# Mutational analysis of a nanobody against a four-helix bundle protein

The target is a four-helix bundle protein from Gemmatimonadota.

Target sequence: MGDFRKLVAWQEAKRLAVLSRDAISTLPRDEAFALGAQWRRAAYSVSLNIAEGATQSSPRQFRRYLEIAKGSLDELQGVLELAEALGYVSGTRLSELRLARTHCARLVTGLTRRIAALSGNASPRNASSGNR

Starting nanobody, numbered sequentially along the chain: QWQLVESGGGLVQAGGSLRLSCTASGFTISNNFFGWYRQTAGNEREWVAFISSIDSTSYADSVKGRFTISRDNAKNTVYLQMNSLKPEDTAVYYCATFDENDPDDRNYWGQGTPVTVSS

In silico complex, binder last:
Amino acid sequence: MGDFRKLVAWQEAKRLAVLSRDAISTLPRDEAFALGAQWRRAAYSVSLNIAEGATQSSPRQFRRYLEIAKGSLDELQGVLELAEALGYVSGTRLSELRLARTHCARLVTGLTRRIAALSGNASPRNASSGNR
Amino acid sequence: QWQLVESGGGLVQAGGSLRLSCTASGFTISNNFFGWYRQTAGNEREWVAFISSIDSTSYADSVKGRFTISRDNAKNTVYLQMNSLKPEDTAVYYCATFDENDPDDRNYWGQGTPVTVSS
């Protein structure tokens, strides 16, 4: 079977999870079971749902897991805005988190769309070779 | 640099079989998703078959049970085995894939291979 570890979307989700773990470790102790827990759940959900989706036998099920991953990436956008507003993250750390989240979201959305196209659920798009 | 080349099309009588090939160059196919499409003159491309990077497959209702998509990573080639062919299967057949890193979410297509099924 194919290996989810070779998916670029999964690789970026893993990087986002590591960045998130590091940022969460700097939160005030009383946030460990509050914002930290919500942040961790959302960040891990991205990579875990991509991996689970990649093992599904149907492209429709794969896309359903990618939709769950996208929802978690949307939640992380809110988490990062809140973490900044509360003064927990800033500067280079915040910039890295935002870039990783945004890049992962683009990869997940693109993967979802292109699987839909190749599995008969959307019109194909143009590309460089052999296109119209 | 990514290229797909379809081959194996031709003229065949109804009820016959053909195997189409889609050979990739510029990348290895082991992590890629592929689709087969077909097109008749004056119409939009019609989806035919799909194979995921983990060899999960799906088919259009019109070909289910008659067509089989498969891959051979060692030959860098995806196949469409077409059995019990009907005149309605007459079309130019195209394979397609995508680059996960393409920021425009575009598919890459081959030039197509024509298939004619005579009655």

Every structure and binding effect described here is computed rather than measured.

## 1. S30K+N107V

In the starting nanobody, the first reference, S30 in CDR1 has no stable target contact, while N107 in CDR3 grazes target R114, A117 and the C-terminal tail. Predicted binding is essentially unchanged, and the reference stands. K30 lies near the like charge of target K6, V107 makes only glancing contacts, and binder E100 loses its hydrogen bonds to the target backbone.

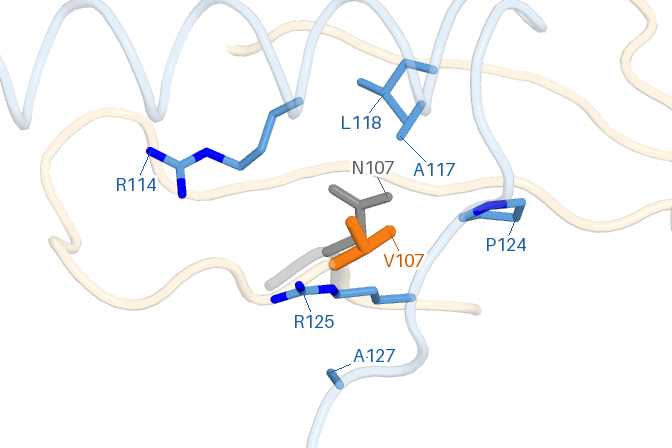
N107V, with the old side chain in gray, the new in orange, and target residues including R114, L118 and A127 in blue. The close-ups each come from a single predicted structure, whose polar contacts are dashed; the description keeps to bonds found in a majority of the models.

## 2. F50Y+R106K

F50 in CDR2 rests against target P59, I115, L118 and S119, and R106 in CDR3 against target N126. The mutant is predicted to bind more tightly and becomes the reference. Y50 keeps the same partners, while K106 only brushes target R114 and the tail. The contacts do not explain the gain.

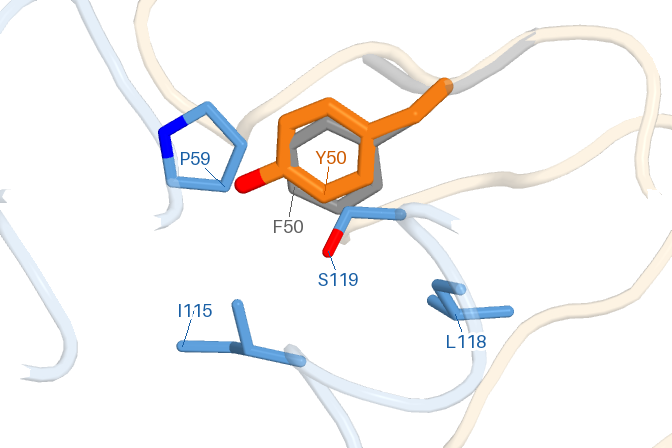
F50Y beside target P59, I115, L118 and S119.

## 3. S30Y+F34L

Both CDR1 residues are marginal to the interface, S30 skimming target G2 and F34 target L118. The calculation strongly disfavors the pair, which is discarded. No reliable complex emerges. The side chain at position 34 probably faces the nanobody's core, so shrinking it may unsettle CDR1, although the bulky Y30 could also be responsible.

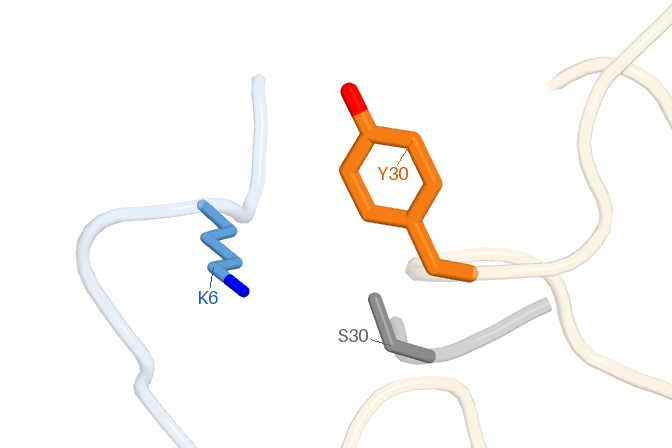
S30Y with target K6.

## 4. N31G+Y50F

N31 in CDR1 lies against target K6, and binder Y50 covers the patch around target P59 and I115. These mutations are predicted to be severely damaging and are not kept. The binder can no longer be placed with confidence. Since phenylalanine at 50 supported the starting complex, suspicion falls on glycine, which may loosen CDR1.

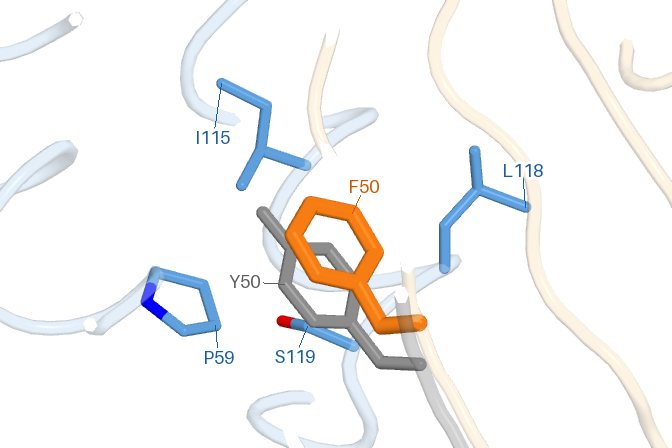
Y50F with target P59, I115, L118 and S119.

## 5. I54L+E100M+P103Y

I54 in CDR2 contacts target G2, A54 and T55. In CDR3, E100 lies on target L7 and V8 and hydrogen-bonds to the backbone of V8 and A9, while P103 grazes target R106. Weaker binding is predicted, so the reference remains.

L54 moves to target D3, and Y103 meets target H103, R106 and L107, hydrogen-bonding to the histidine. M100 still touches target L7 but cannot replace the carboxylate's hydrogen bonds at the start of a helix, a loss that may outweigh the new contacts.

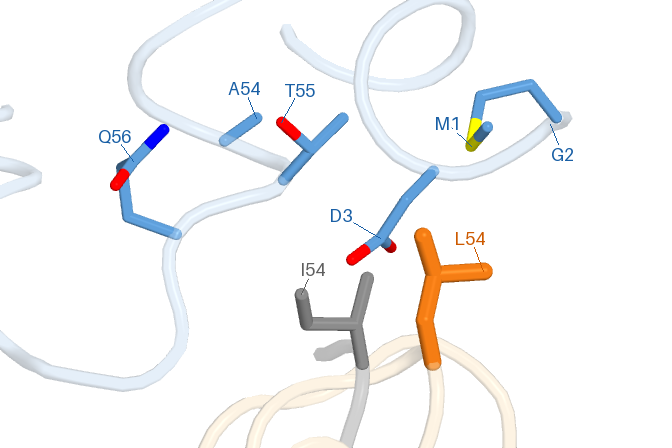
I54L near target G2, D3, A54 and T55.

## 6. G35A+Y50D+N107P

G35 in CDR1 scarcely reaches target L118, binder Y50 sits on its largely nonpolar patch, and binder N107 shares a backbone hydrogen bond with target N131. The combination is predicted to impair binding greatly and is dropped. It yields no dependable structure. Burying aspartate would plausibly be costly, and proline removes a backbone hydrogen-bond donor, but neither effect is isolated.

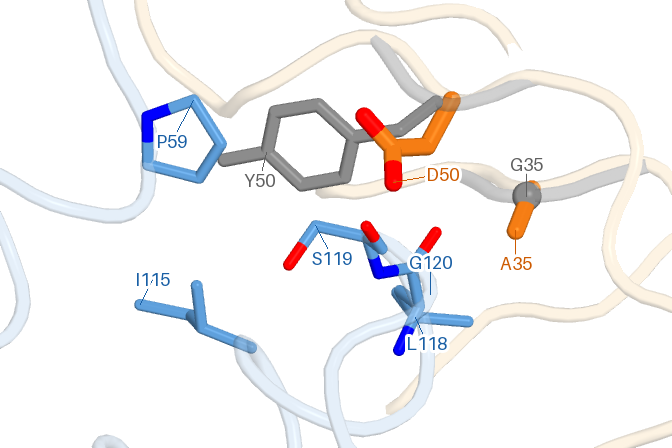
Y50D+G35A laid onto the earlier design's pose, with target P59, I115 and L118.

## 7. Y50F+K106L+N107V

Binder Y50 contacts target P59, I115, L118 and S119, K106 brushes target R114 and the tail, and N107 bonds to the backbone of target N131. The mutant is disfavored by the calculation and set aside. F50 keeps its partners and V107 bonds instead to the backbone of target A127, while binder Y37 loses target P124. L106 only skims target R114, so it may add nonpolar surface with little to bury it.

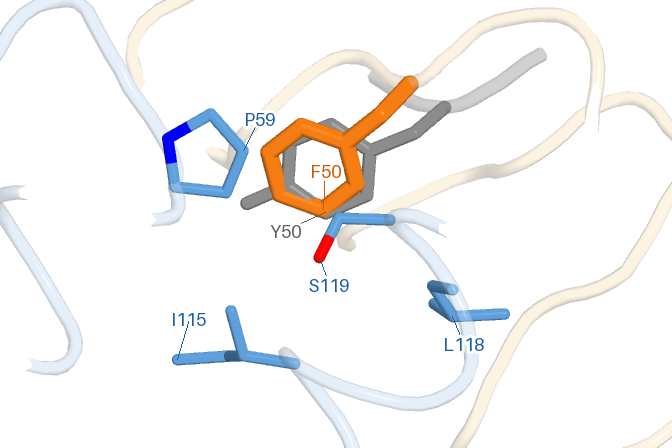
Y50F amid target P59, I115, L118 and S119.

## 8. I54V+F98L

Binder I54 touches target G2, A54 and T55, and F98 in CDR3 nestles among the target's helical L111, R114 and L118. Much weaker binding is predicted, and the reference holds. No credible arrangement of the complex is found. Both side chains shrink, and losing the aromatic ring may leave a gap against the helix.

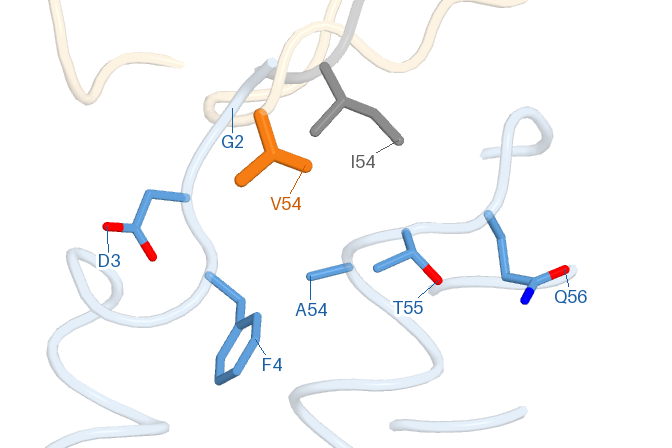
I54V with target G2, D3, A54 and T55.

## 9. N101R

N101 in CDR3 rests on target V8. The mutation is predicted to be advantageous and enters the reference. R101 retains that contact, and framework Y37 of the binder gains one with target L118. Arginine's longer aliphatic stem may cover the valine better; no new salt bridge appears.

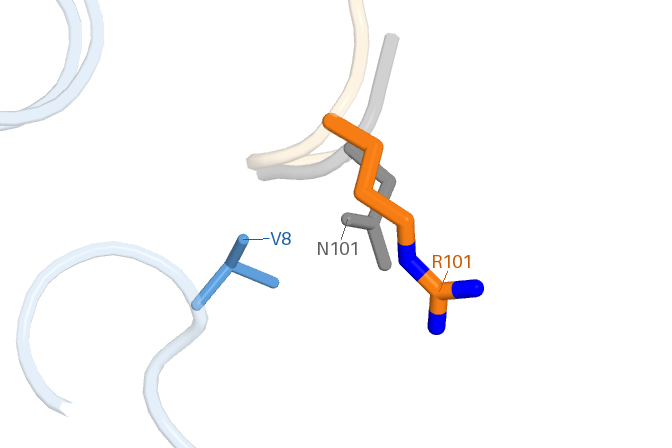
N101R beside target V8.

## 10. T97F+E100D+D105W

Within CDR3, T97 grazes target L118, E100 hydrogen-bonds to target V8, A9 and R114, and D105 forms a salt bridge with target R113. The calculation disfavors this mutant heavily, and it is abandoned. Without a trustworthy structure, the causes are conjectural: aspartate may fall short of the target backbone, tryptophan cannot form the salt bridge, and phenylalanine may crowd the loop's base.

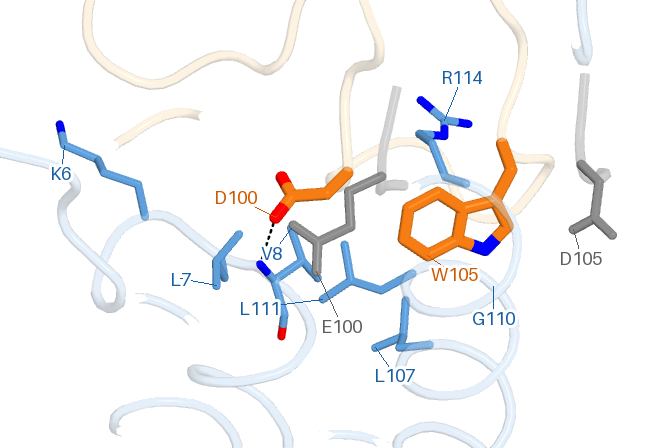
E100D+D105W with target L7, V8, L111 and R114.

## 11. Y50F+N107V

Binder Y50 still covers the patch around target I115, while N107 lightly touches target L118 and the tail. The pair is predicted to improve binding and is carried forward. F50 preserves the ring's contacts, V107 settles against target R114, and binder R45 and W109 engage target A127.

Mutant 7 included both mutations, but had leucine at binder position 106 and lacked R101. Their value therefore appears to depend on the rest of CDR3.

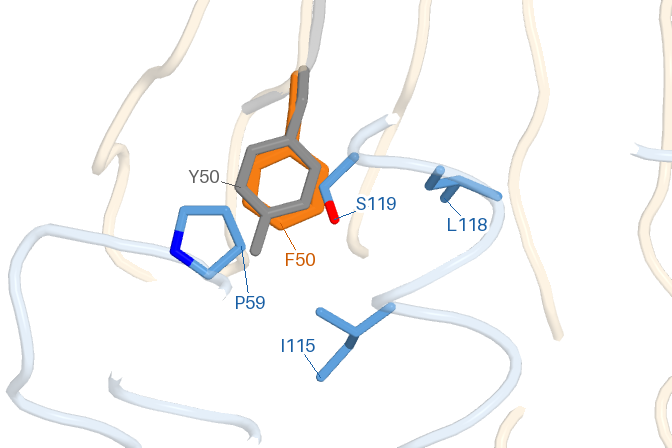
Y50F against target P59, I115, L118 and S119.

## 12. F34Y+F98Q

Binder F34 hardly contacts target L118, whereas F98 lies against target L111, R114 and L118. A large loss of binding is predicted, leaving the reference in place. The complex cannot be modelled confidently. Polar glutamine probably suits the two leucines poorly, though the added hydroxyl at 34 may contribute.

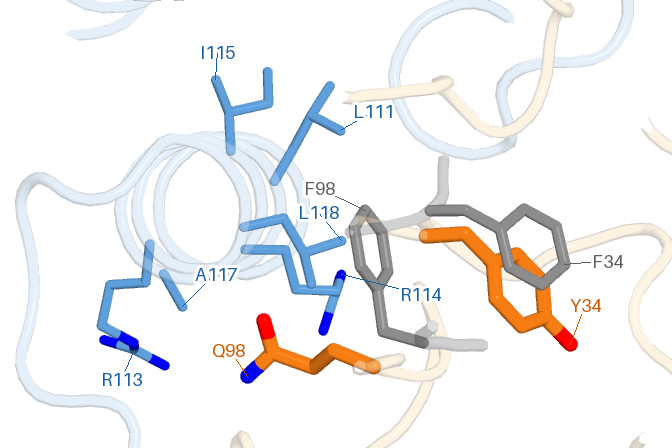
F98Q+F34Y with target L111, R114, I115 and L118.

## 13. S52T

S52 in CDR2 has no persistent partner on the target. The mutant is predicted to bind more weakly and is not retained. T52 reaches target F62, but the binder shifts: I54 gains target D3 and L7, while N31 loses target K6, F50 loses S119 and R45 loses A127. The extra methyl group seems to cost more in rearrangement than it returns in packing.

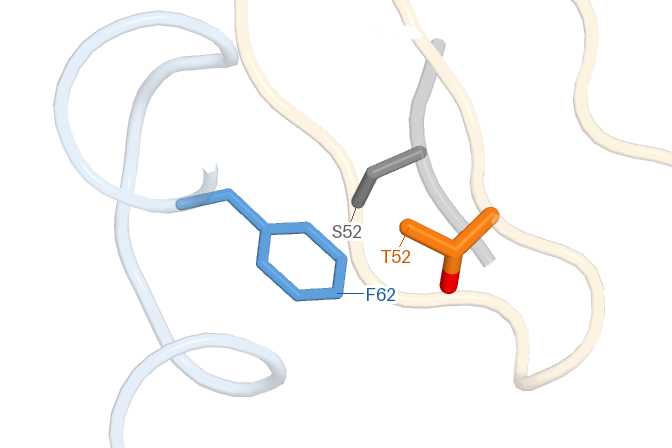
S52T next to target F62.

## 14. G35A+S52T+P103L

Binder G35 just reaches target L118, and neither S52 nor P103 holds a steady contact. The calculation favors this mutant, making it the reference. A35 now presses on target L118, L103 lies against target R106 and L107, and binder E100 adds target L111. T52 only grazes target F62.

Because S52T alone is disfavored, the gain probably comes from nonpolar packing at 35, 103 or both, though threonine may behave differently in this company.

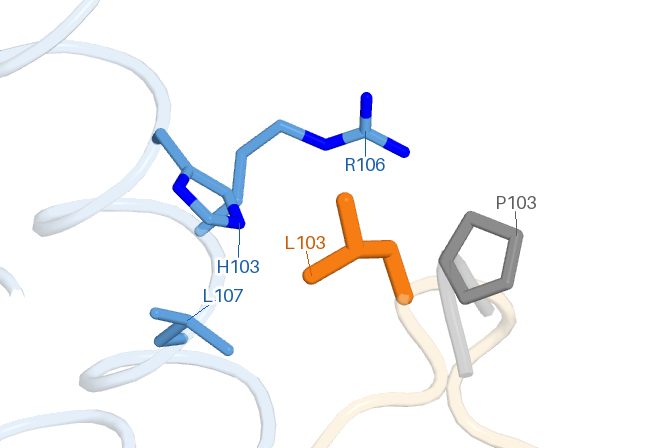
P103L beside target H103, R106 and L107.

## 15. D99S+D102P

Both CDR3 aspartates hydrogen-bond to target R114 through their backbones. Replacing them is predicted to be highly damaging, and the reference is unchanged. S99 keeps its bond, but P102 loses its own and meets target L107. The binder shifts, with F33 leaving target L7 and I115 and Y37 losing its bond to target A117. The aspartates may maintain a loop shape on which distant contacts depend.

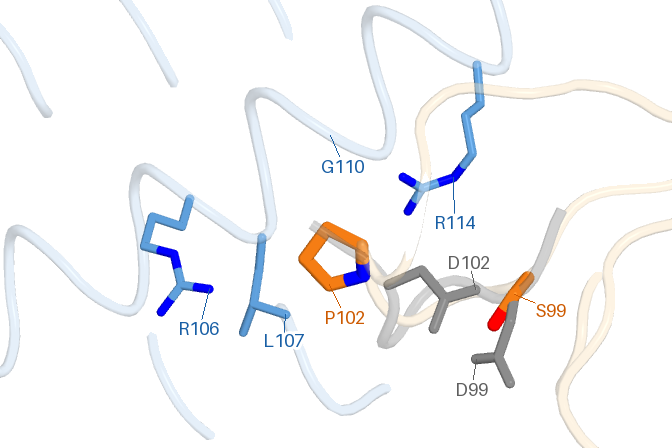
D102P+D99S with target R106, L107, G110 and R114.

## 16. F98I

Binder F98 sits among target L111, R114 and L118. This single mutation is predicted to impair binding sharply and is rejected. No convincing complex remains. Isoleucine is also hydrophobic, so the ring's size and flat shape probably matter, consistent with the mutants carrying leucine or glutamine here.

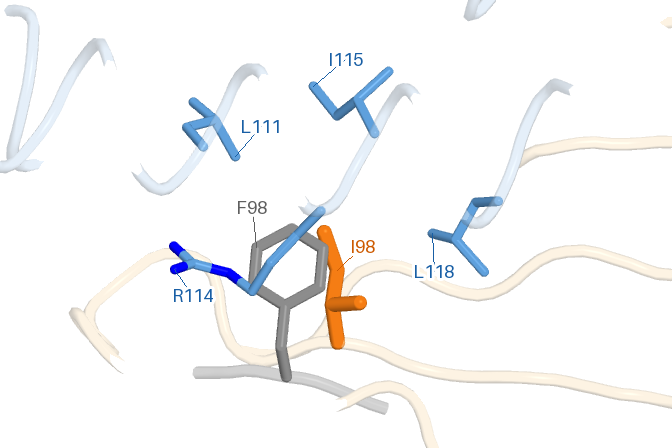
F98I with target L111, R114, I115 and L118.

## 17. L103V

Binder L103 contacts target R106 and L107. The valine mutant is predicted to bind more weakly, so leucine stays. V103 keeps both partners, but binder E100 loses target L111 and its hydrogen bond to A9. A new salt bridge from binder D104 to target R114 apparently does not compensate. The shorter, β-branched side chain may alter how CDR3 sits.

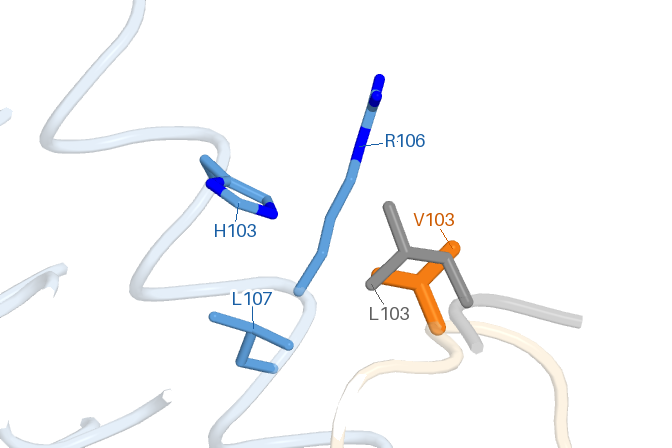
L103V beside target H103, R106 and L107.

## The final design and the target's preferences

The best design is mutant 14, which carries G35A+S52T+N101R+P103L+R106K+N107V. It is predicted to bind far more tightly than the starting nanobody, through a confidently modelled interface.

Final sequence: QWQLVESGGGLVQAGGSLRLSCTASGFTISNNFFAWYRQTAGNEREWVAFITSIDSTSYADSVKGRFTISRDNAKNTVYLQMNSLKPEDTAVYYCATFDERDLDDKVYWGQGTPVTVSS

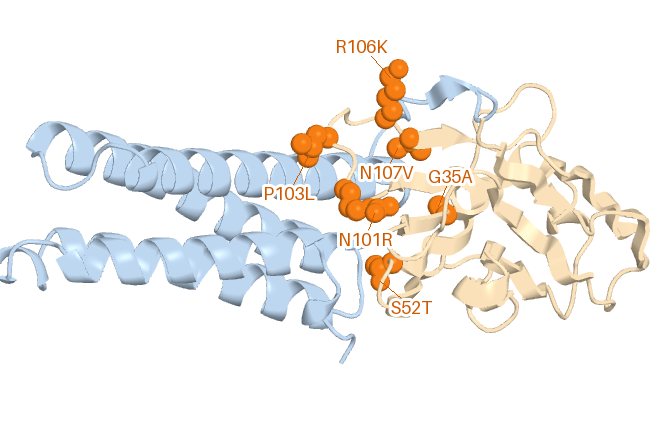
The final complex, with the target pale blue, the binder pale orange and side chains that differ from the start as orange spheres.

The predictions favor an aromatic surface over target L111, I115 and L118, supplied by binder F33, F50 and F98. Phenylalanine at 98 has the most direct support, while 50 accommodates phenylalanine or tyrosine. Alongside them, binder Y37 and W47 hydrogen-bond to the target backbone, and I54 covers the target's N-terminal segment.

In CDR3, the favored design uses glutamate at 100 to reach the backbone of target V8 and A9, the backbones of D99 and D102 to hold target R114, and D105 to pair with target R113. Arginine is preferred to asparagine at binder position 101, and leucine to valine at 103. Nonpolar A35 and V107 add packing, though they are supported only in combinations.

The calculations argue against removing the ring at binder position 98 or introducing T52 alone. Less directly, they discourage a charge at 50, glycine at 31, substitution of F34, proline at 102 or 107, and replacement of the acidic CDR3 residues that contact the target.